A binder at this site on ADP-ribosylation factor-like protein 2 faced a mixed chemical problem. It had to cover exposed aliphatic and aromatic side chains while accommodating the acids and bases that lay close beside them.

The target sequence was: MGLLTILKKMKQKERELRLLMLGLDNAGKTTILKKFNGEDIDTISPTLGFNIKTLEHRGFKLNIWDVGGQKSLRSYWRNYFESTDGLIWVVDSADRQRMDCQRELQSLLVEERLAGATLLIFANKQDLPGALSSNAIREALELDSIRSHHWCIQGCSAVTGENLLPGIDWLLDDISSRIFTAD

The starting design, a 69-residue minibinder with two helices, was: GEERERLARAIVRAYAELYRLRDEMRRARRRIKREGESPENVRRAEYLFERYVATEARIKALIRELQAL

Predicted structure:
Amino acid sequence: MGLLTILKKMKQKERELRLLMLGLDNAGKTTILKKFNGEDIDTISPTLGFNIKTLEHRGFKLNIWDVGGQKSLRSYWRNYFESTDGLIWVVDSADRQRMDCQRELQSLLVEERLAGATLLIFANKQDLPGALSSNAIREALELDSIRSHHWCIQGCSAVTGENLLPGIDWLLDDISSRIFTAD
Amino acid sequence: GEERERLARAIVRAYAELYRLRDEMRRARRRIKREGESPENVRRAEYLFERYVATEARIKALIRELQAL
């Protein structure tokens, strides 16, 4: 294979992104993944539970890691932090467990292995009558105090599919500007 | 069980290696663009690309092994 062909293929591989999707159990992560067309890899083990969805979008190859959010599994989240380009934090907008959600998010924000990752917050379940608005979630989680990561909150519904792609597109725009502007 | 756990850990590590190699390839490509081709920087780029492709193949093989359990 000639050098020009290798350089072209390397450039294509540089558009393969690692996205890590975290959130408490029942936040709707699996339902979000099901709205995207792509290849799925599922595994369940005592210490590692993850689904990987791989899809192509806007010339990027996205590897989206959906990792179990049960309290007993959260200590294992650190196994997935290395080389993360984007963190997707999924919030149940109708759930009253704001303190647990806020604590876990704050723990992620200080993690050195996630430094530099772009943060997208999905305020999910906007289709439910008891759901807080994305602005109310922004206030409850104190998102305006975040200085360590570029971030955006997007109100969405995994069940209807509404506003999932706008959130992902913002995430890709921010990652892309960070990676390719530095060229 | 134990084999599933071992394979899951291997998959996680292999993906971490894949993305680290991606970042090294980006730097190597930028160096060639900035400094031009030399035997050293061409060898580096070829080496990184070969390792990346090998790691992709290893991930696919690990996934097939996991799915067969």
């Amino acid at each position: 294979m000639g050098l020009l062909t290798i350089l072209k293929k390397m450039k294509q591989k540089e558009r393969e992104l690692r996205l890590l999707m975290l959130g408490l159990d029942n936040a709707g992560k699996t339902t979000i993944l099901k709205k995207f067309n792509g290849e799925d890899i599922d595994t369940i083990s005592p210490t590692l539970g993850f689904n990987i969805k791989t899809l192509e979008h806007r010339g990027f190859k996205l590897n989206i890691w959906d990792v179990g959010g049960q309290k007993s599994l959260r200590s294992y989240w650190r196994n997935y932090f290395e080389s993360t380009d984007g963190l997707i934090w999924v919030v149940d907008s109708a759930d009253r467990q704001r303190m647990d959600c806020q604590r876990e998010l704050q723990s992620l924000l200080v993690e050195e292995r996630l430094a530099g990752a772009t943060l997208l917050i999905f305020a999910n379940k906007q289709d439910l009558p008891g759901a807080l608005s994305s602005n109310a979630i922004r206030e409850a989680l104190e998102l305006d105090s975040i200085r360590s990561h570029h971030w955006c909150i997007q109100g969405c519904s995994a069940v209807t599919g509404e506003n999932l792609l706008p959130g992902i597109d913002w995430l890709l725009d921010d990652i892309s500007s960070r990676i390719f502007t530095a060229d | 069980g134990e084999e599933r756990e071992r394979l899951a850990r291997a998959i996680v590590r292999a993906y971490a290696e894949l993305y680290r190699l991606r970042d090294e390839m980006r730097r190597a490509r930028r160096r060639i663009k900035r400094e031009g081709e030399s035997p050293e920087n061409v060898r580096r780029a070829e080496y990184l690309f070969e390792r990346y492709v090998a790691t992709e193949a290893r991930i696919k093989a690990l996934i097939r092994e996991l799915q067969a359990l």

All structures and binding outcomes here were computational predictions, and none was measured.

## Step 1: Position 56

The first mutation changed binder glutamate 56 to isoleucine. On the second helix, the glutamate had formed a salt bridge with target Lys13 while lying near the like charge of Glu16.

Computed binding went down, and the start remained the working design. Isoleucine found no lasting partner, which suggested that losing the polar link to Lys13 cost more than relieving the repulsion gained.

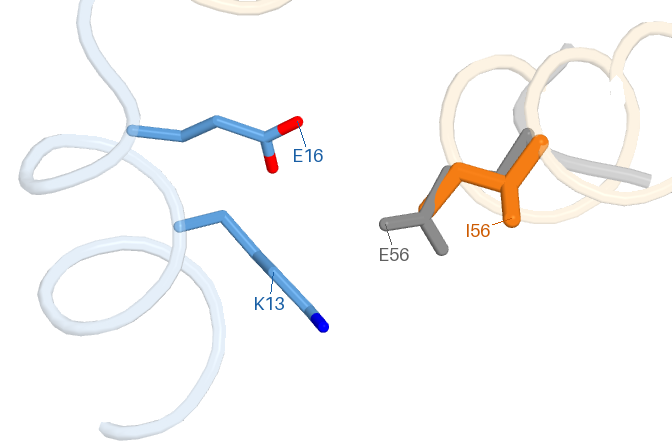
Glutamate 56 to isoleucine, with the old side chain in gray, the new one in orange, and target Lys13 and Glu16 in blue. Each close-up shows one of several predicted models, with close polar atoms joined by dashes; the description keeps to bonds found in a majority of the models.

## Step 2: Position 45

Next came alanine 45 to proline, where the binder's second helix rested against target Met10.

The variant scored level with the working design and was set aside. Proline reached target Leu7 as well as Met10, but binder Phe49 lost target Met1 and Ile6, so gains and losses may have cancelled.

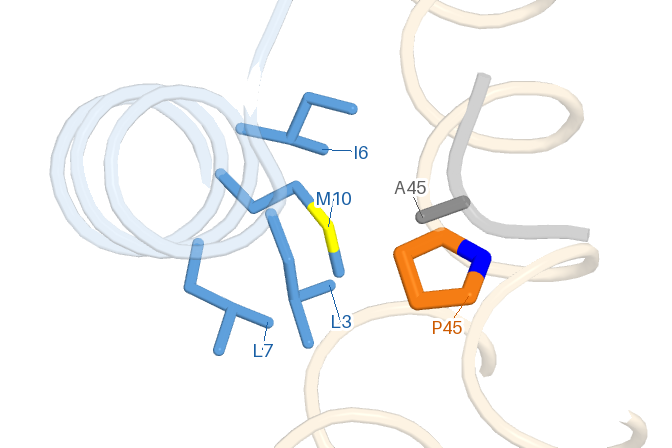
Alanine 45 to proline, beside target Leu3, Ile6, Leu7 and Met10.

## Step 3: Positions 15 and 25

Two mutations arrived together on the first helix, tyrosine 15 to isoleucine and methionine 25 to tyrosine. The tyrosine had lain against target Ile52 and Trp65, and the methionine against Met10.

This was a far poorer predicted binder and was dropped. It could not be placed reliably on the target, leaving no contacts to interpret. Losing a ring at 15 or crowding at 25 could have been responsible.

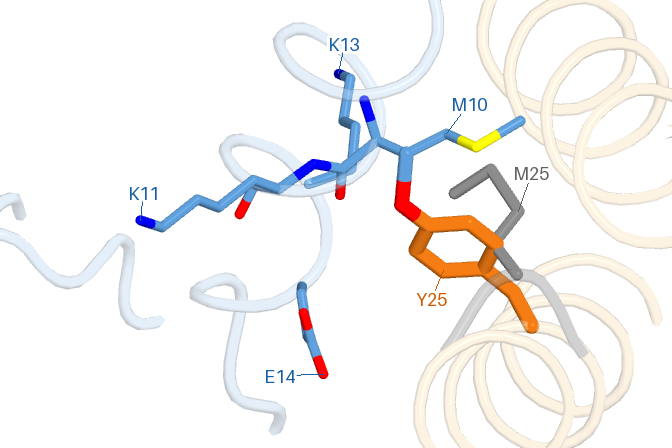
Methionine 25 to tyrosine, near target Met10, Lys11, Lys13 and Glu14.

## Step 4: Positions 15 and 30

This step combined tyrosine 15 to phenylalanine, against target Ile52 and Trp65, with arginine 30 to glutamine. The arginine had hydrogen-bonded to the backbone of target Ile179 and paired with Asp183.

Computed binding hardly moved, and neither mutation was kept. Phenylalanine preserved the packing, while glutamine made no stable contact. Apparently neither the tyrosine hydroxyl nor the arginine's bonds were essential.

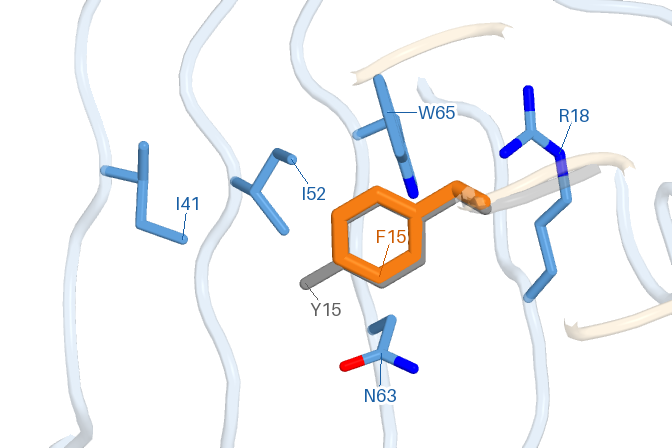
Tyrosine 15 to phenylalanine, with target Ile52, Asn63 and Trp65 nearby.

## Step 5: Position 16

The mutation of alanine 16 to asparagine enlarged a first-helix residue that had only grazed target Ser83.

The variant scored above the working design and replaced it. Asparagine hydrogen-bonded to target Arg18, plausibly putting an underused position to work. Elsewhere, binder Ile63 shifted from target Ile41 to Ile44, and binder Glu5 lost its bond to target Thr47.

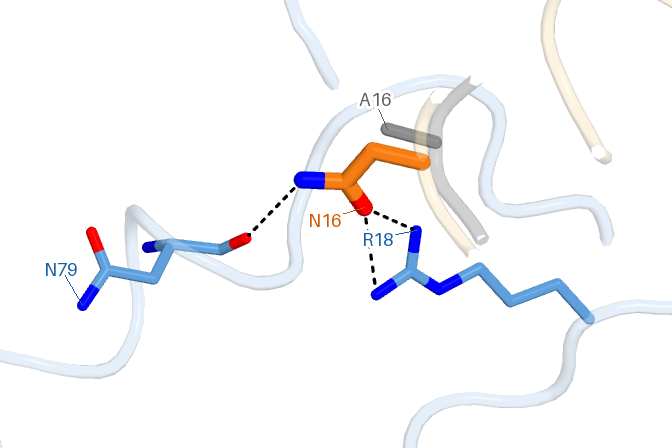
Alanine 16 to asparagine, shown with target Arg18 and Asn79.

## Step 6: Position 63

On the second helix, isoleucine 63 to lysine put a charge where a hydrophobic side chain had touched target Ile44.

Computed binding went up, and the lysine was carried forward. It formed a salt bridge with target Asp42, while binder Leu66 took over the packing on Ile44. The likely benefit was a new charge pair with the hydrophobic patch still covered.

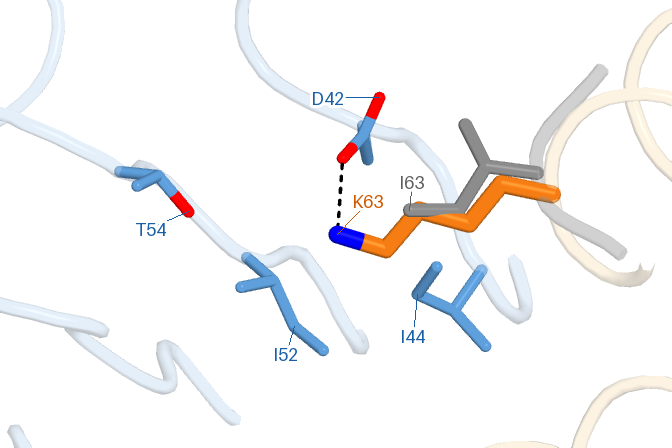
Isoleucine 63 to lysine, near target Asp42, Ile44, Ile52 and Thr54.

## Step 7: Position 30

Changing arginine 30 to tyrosine replaced the side chain that linked the first helix to target Asp183 and the Ile179 backbone.

Predicted binding was about the same, so arginine stayed. Tyrosine leaned on target Ala182, and binder Arg26 lost its salt bridge and a hydrogen bond to target Glu14. As in step 4, position 30 seemed tolerant.

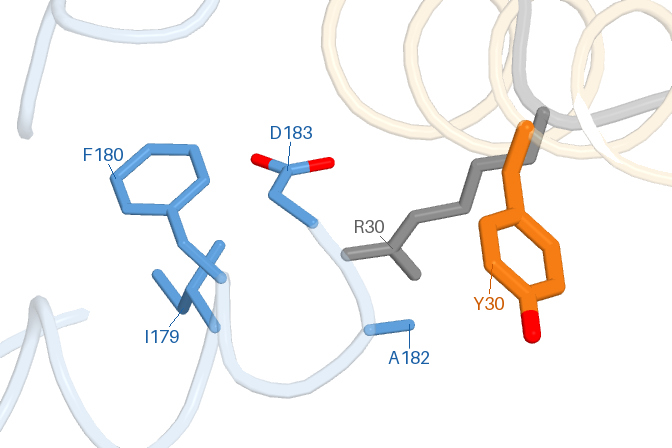
Arginine 30 to tyrosine, beside target Ile179, Phe180, Ala182 and Asp183.

## Step 8: Positions 30 and 37

Arginine 30 to tyrosine returned, now with glutamate 37 to aspartate in the binder's loop. The arginine had engaged target Ile179 and Asp183, and the glutamate had touched Leu3.

The pair scored alongside the working design and was not adopted. Tyrosine touched target Ala182 and hydrogen-bonded to Asp183, while the shorter aspartate still reached Leu3. Both looked like roughly even exchanges.

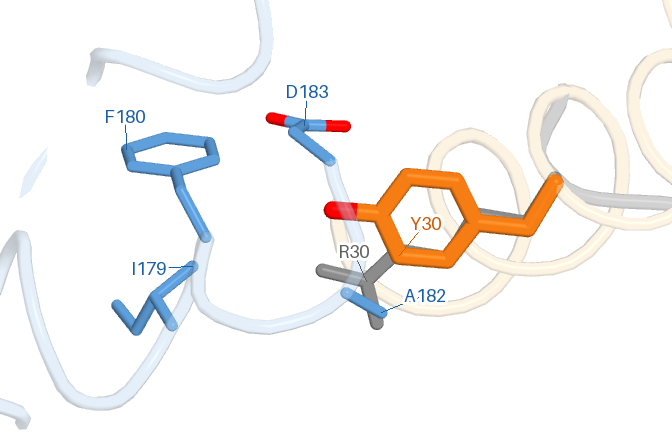
Arginine 30 to tyrosine in the double mutant, with target Ile179, Ala182 and Asp183.

## Step 9: Position 52

The next mutation was tyrosine 52 to glutamine. This second-helix ring had packed against target Lys13 and hydrogen-bonded to Glu16.

The result was a poorer predicted binder, and tyrosine was retained. Glutamine still touched Lys13 but lost the bond to Glu16, probably for lack of reach. New polar contacts along the binder's first helix did not appear to compensate.

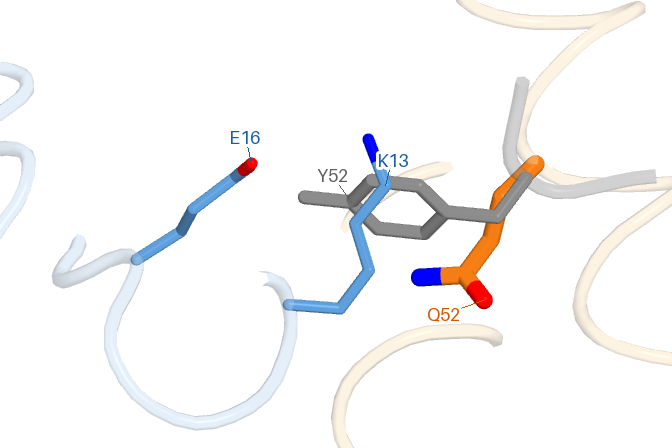
Tyrosine 52 to glutamine, opposite target Lys13 and Glu16.

## Step 10: Position 12

With valine 12 to isoleucine, the first helix gained one carbon against the target's aromatic cluster of Phe50, Trp65 and Tyr80.

Computed binding held steady, and valine remained. Isoleucine met the same rings, suggesting that the patch had room for the extra bulk but little use for it.

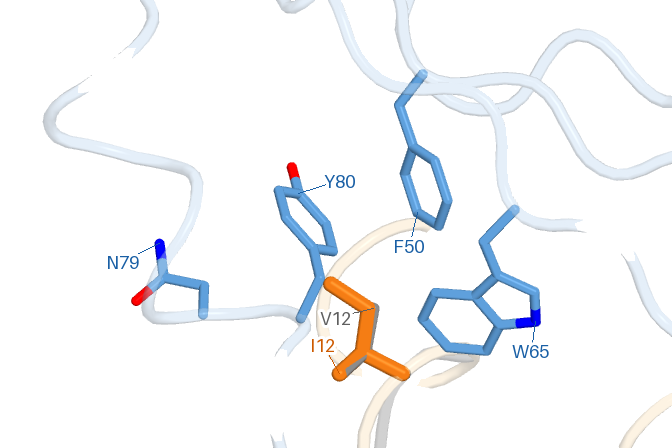
Valine 12 to isoleucine, among target Phe50, Trp65, Asn79 and Tyr80.

## Step 11: Positions 19 and 42

Here tyrosine 19 to glutamate accompanied valine 42 to leucine. The first-helix tyrosine had covered target Glu16, Leu17, Arg18 and Ser83 and hydrogen-bonded to Asn63. The second-helix valine had touched target Leu3.

This variant scored far below the working design and was discarded. Leucine kept the Leu3 contact. Glutamate retained only Arg18 and Ser83 and sat near the negative charge of target Asp85. Repulsion was a plausible cause, although the two mutations were not tested separately.

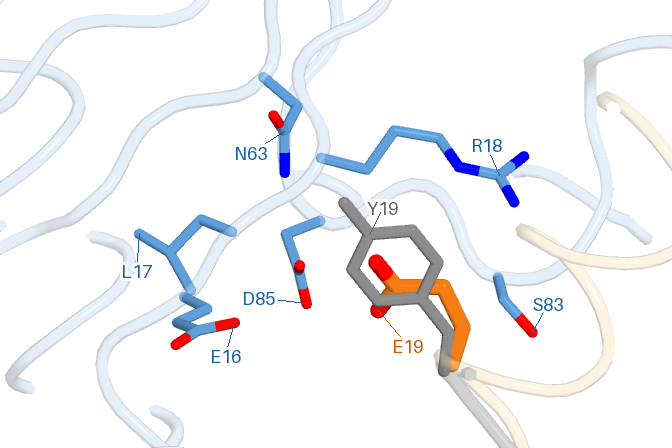
Tyrosine 19 to glutamate, near target Arg18, Asn63, Ser83 and Asp85.

## Step 12: Positions 16 and 46

Each helix received a ring, through asparagine 16 to tyrosine and glutamate 46 to tyrosine. The asparagine had been hydrogen-bonding to target Arg18 and Glu82, and the glutamate had rested on Ile6.

The pair gave a better predicted binder, which became the working design. Binder Tyr16 bonded to the backbone of target Asn79 and packed against Glu82 and Ser83. Binder Tyr46 bonded to the backbone of target Met1 and Leu3 while covering Leu3 and Ile6. Combining broad packing with backbone hydrogen bonds probably helped, though neither tyrosine could be credited alone.

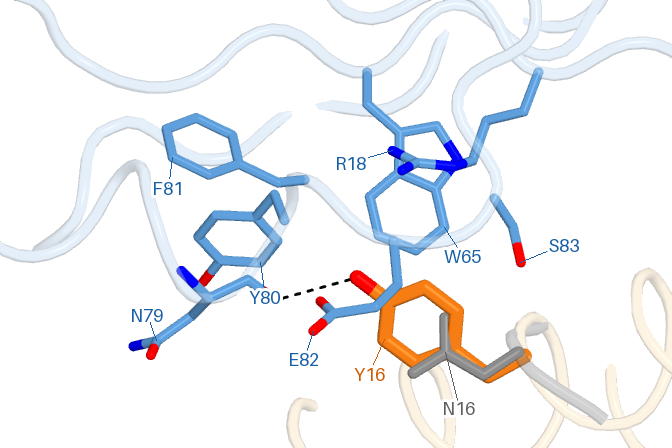
Asparagine 16 to tyrosine, with target Arg18, Asn79, Glu82 and Ser83.

## Step 13: Position 5

Glutamate 5 to arginine reversed a charge early in the first helix, at a residue that by then had no persistent target contact.

Computed binding was essentially unchanged, and the mutation was left behind. Arginine found no partner either, which probably explained why the charge mattered so little.

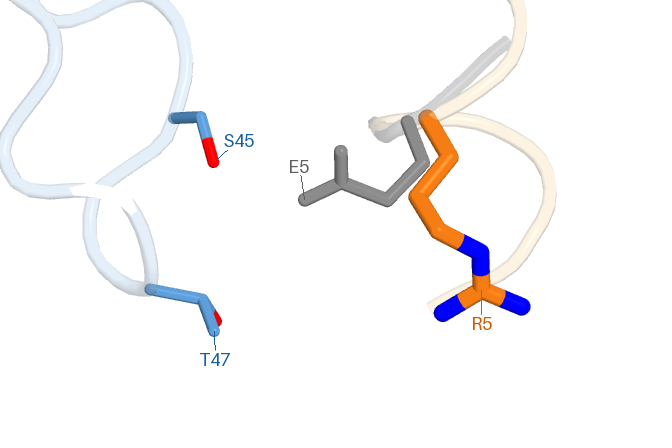
Glutamate 5 to arginine, shown with target Ser45 and Thr47.

## Step 14: Positions 11 and 45

This step joined isoleucine 11 to leucine with alanine 45 to serine. The first-helix isoleucine had merely brushed target Ile44, while the alanine had sat against Met10.

Computed binding fell, and both were rejected. Leucine made only glancing contacts, serine stayed on Met10, and binder Lys63 lost its salt bridge to target Asp42. That loss, or a hydroxyl against a nonpolar surface, might have accounted for the decline.

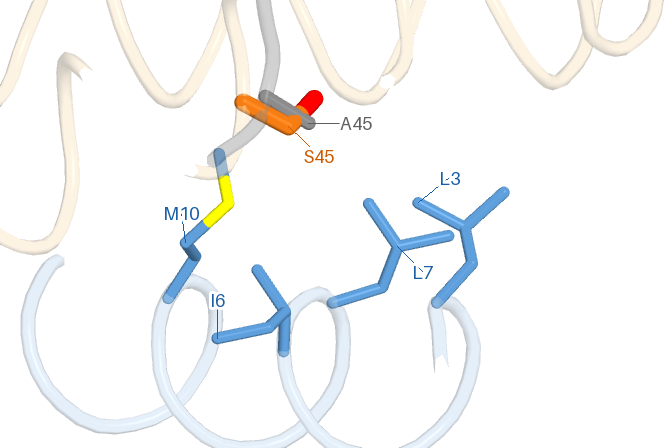
Alanine 45 to serine, facing target Leu3, Ile6, Leu7 and Met10.

## Step 15: Positions 5 and 19

Glutamate 5 to threonine came with tyrosine 19 to leucine. The glutamate had lacked a regular partner, whereas the tyrosine had touched target Arg18 and Ser83 and bonded to Asn63.

The variant scored on a par with the working design, which was kept. Threonine remained unengaged, and leucine preserved the packing without the hydrogen bond. This suggested that the drop in step 11 owed more to the new charge, or the accompanying mutation, than to losing tyrosine.

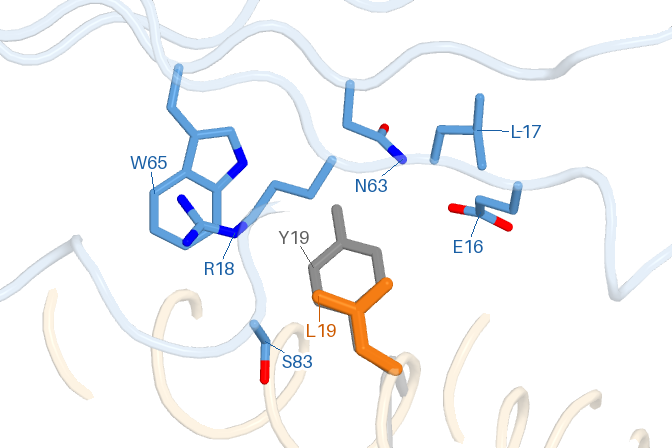
Tyrosine 19 to leucine, beside target Arg18, Asn63, Trp65 and Ser83.

## Step 16: Position 56

Glutamate 56 to glutamine neutralized the binder residue that had paired with target Lys13 and lain close to Glu16.

No clear change in computed binding followed, and glutamate stayed. Glutamine hydrogen-bonded to both target residues. Set beside the isoleucine of step 1, this implied that the position needed a polar partner but not necessarily a charge.

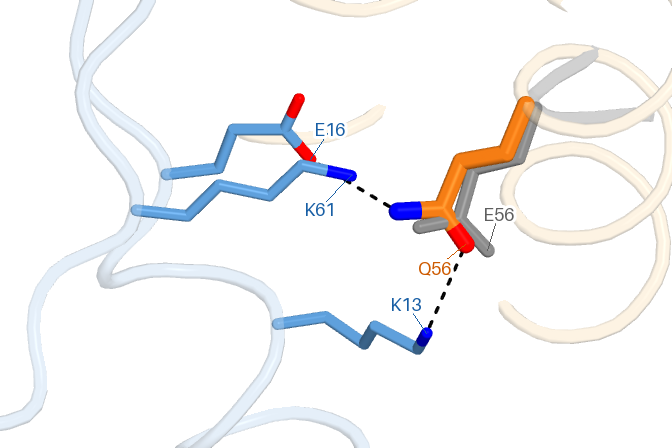
Glutamate 56 to glutamine, near target Lys13, Glu16 and Lys61.

## What the predictions favored

The best design came from step 12 and was a far better predicted binder than the start, with a confidently modelled interface. It carried alanine 16 to tyrosine, glutamate 46 to tyrosine and isoleucine 63 to lysine.

Its sequence was: GEERERLARAIVRAYYELYRLRDEMRRARRRIKREGESPENVRRAYYLFERYVATEARIKALKRELQAL

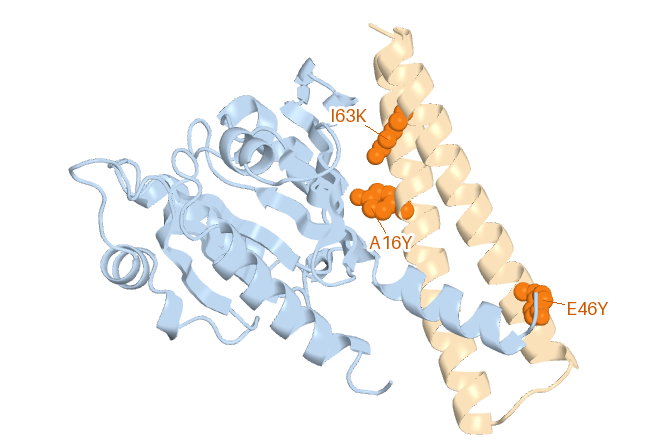
The final complex, with the target in pale blue, the binder in pale orange, and side chains that differ from the start as orange spheres.

The predictions favored a binder with tyrosines at 16 and 46 together, each packing on the target and bonding to its backbone, and a lysine at 63 facing target Asp42. Opposite target Lys13 and Glu16, they favored tyrosine at 52 and either glutamate or glutamine at 56.

Packing was served by valine or isoleucine at binder position 12, an aromatic ring at 15, and tyrosine or leucine at 19. Binder Met25, Ala45 and Phe49 covered target Met10. Binder Arg22, Arg26 and Arg29 paired with target acids, although no mutation tested them, while positions 5 and 30 tolerated varied chemistry.

The predictions disfavored isoleucine at 56 and glutamine at 52. Less certainly, because the evidence came from paired mutations, they argued against an acid at 19 near target Asp85, losing the ring at 15, and placing a bulky ring at 25 or a hydroxyl at 45 beside target Met10.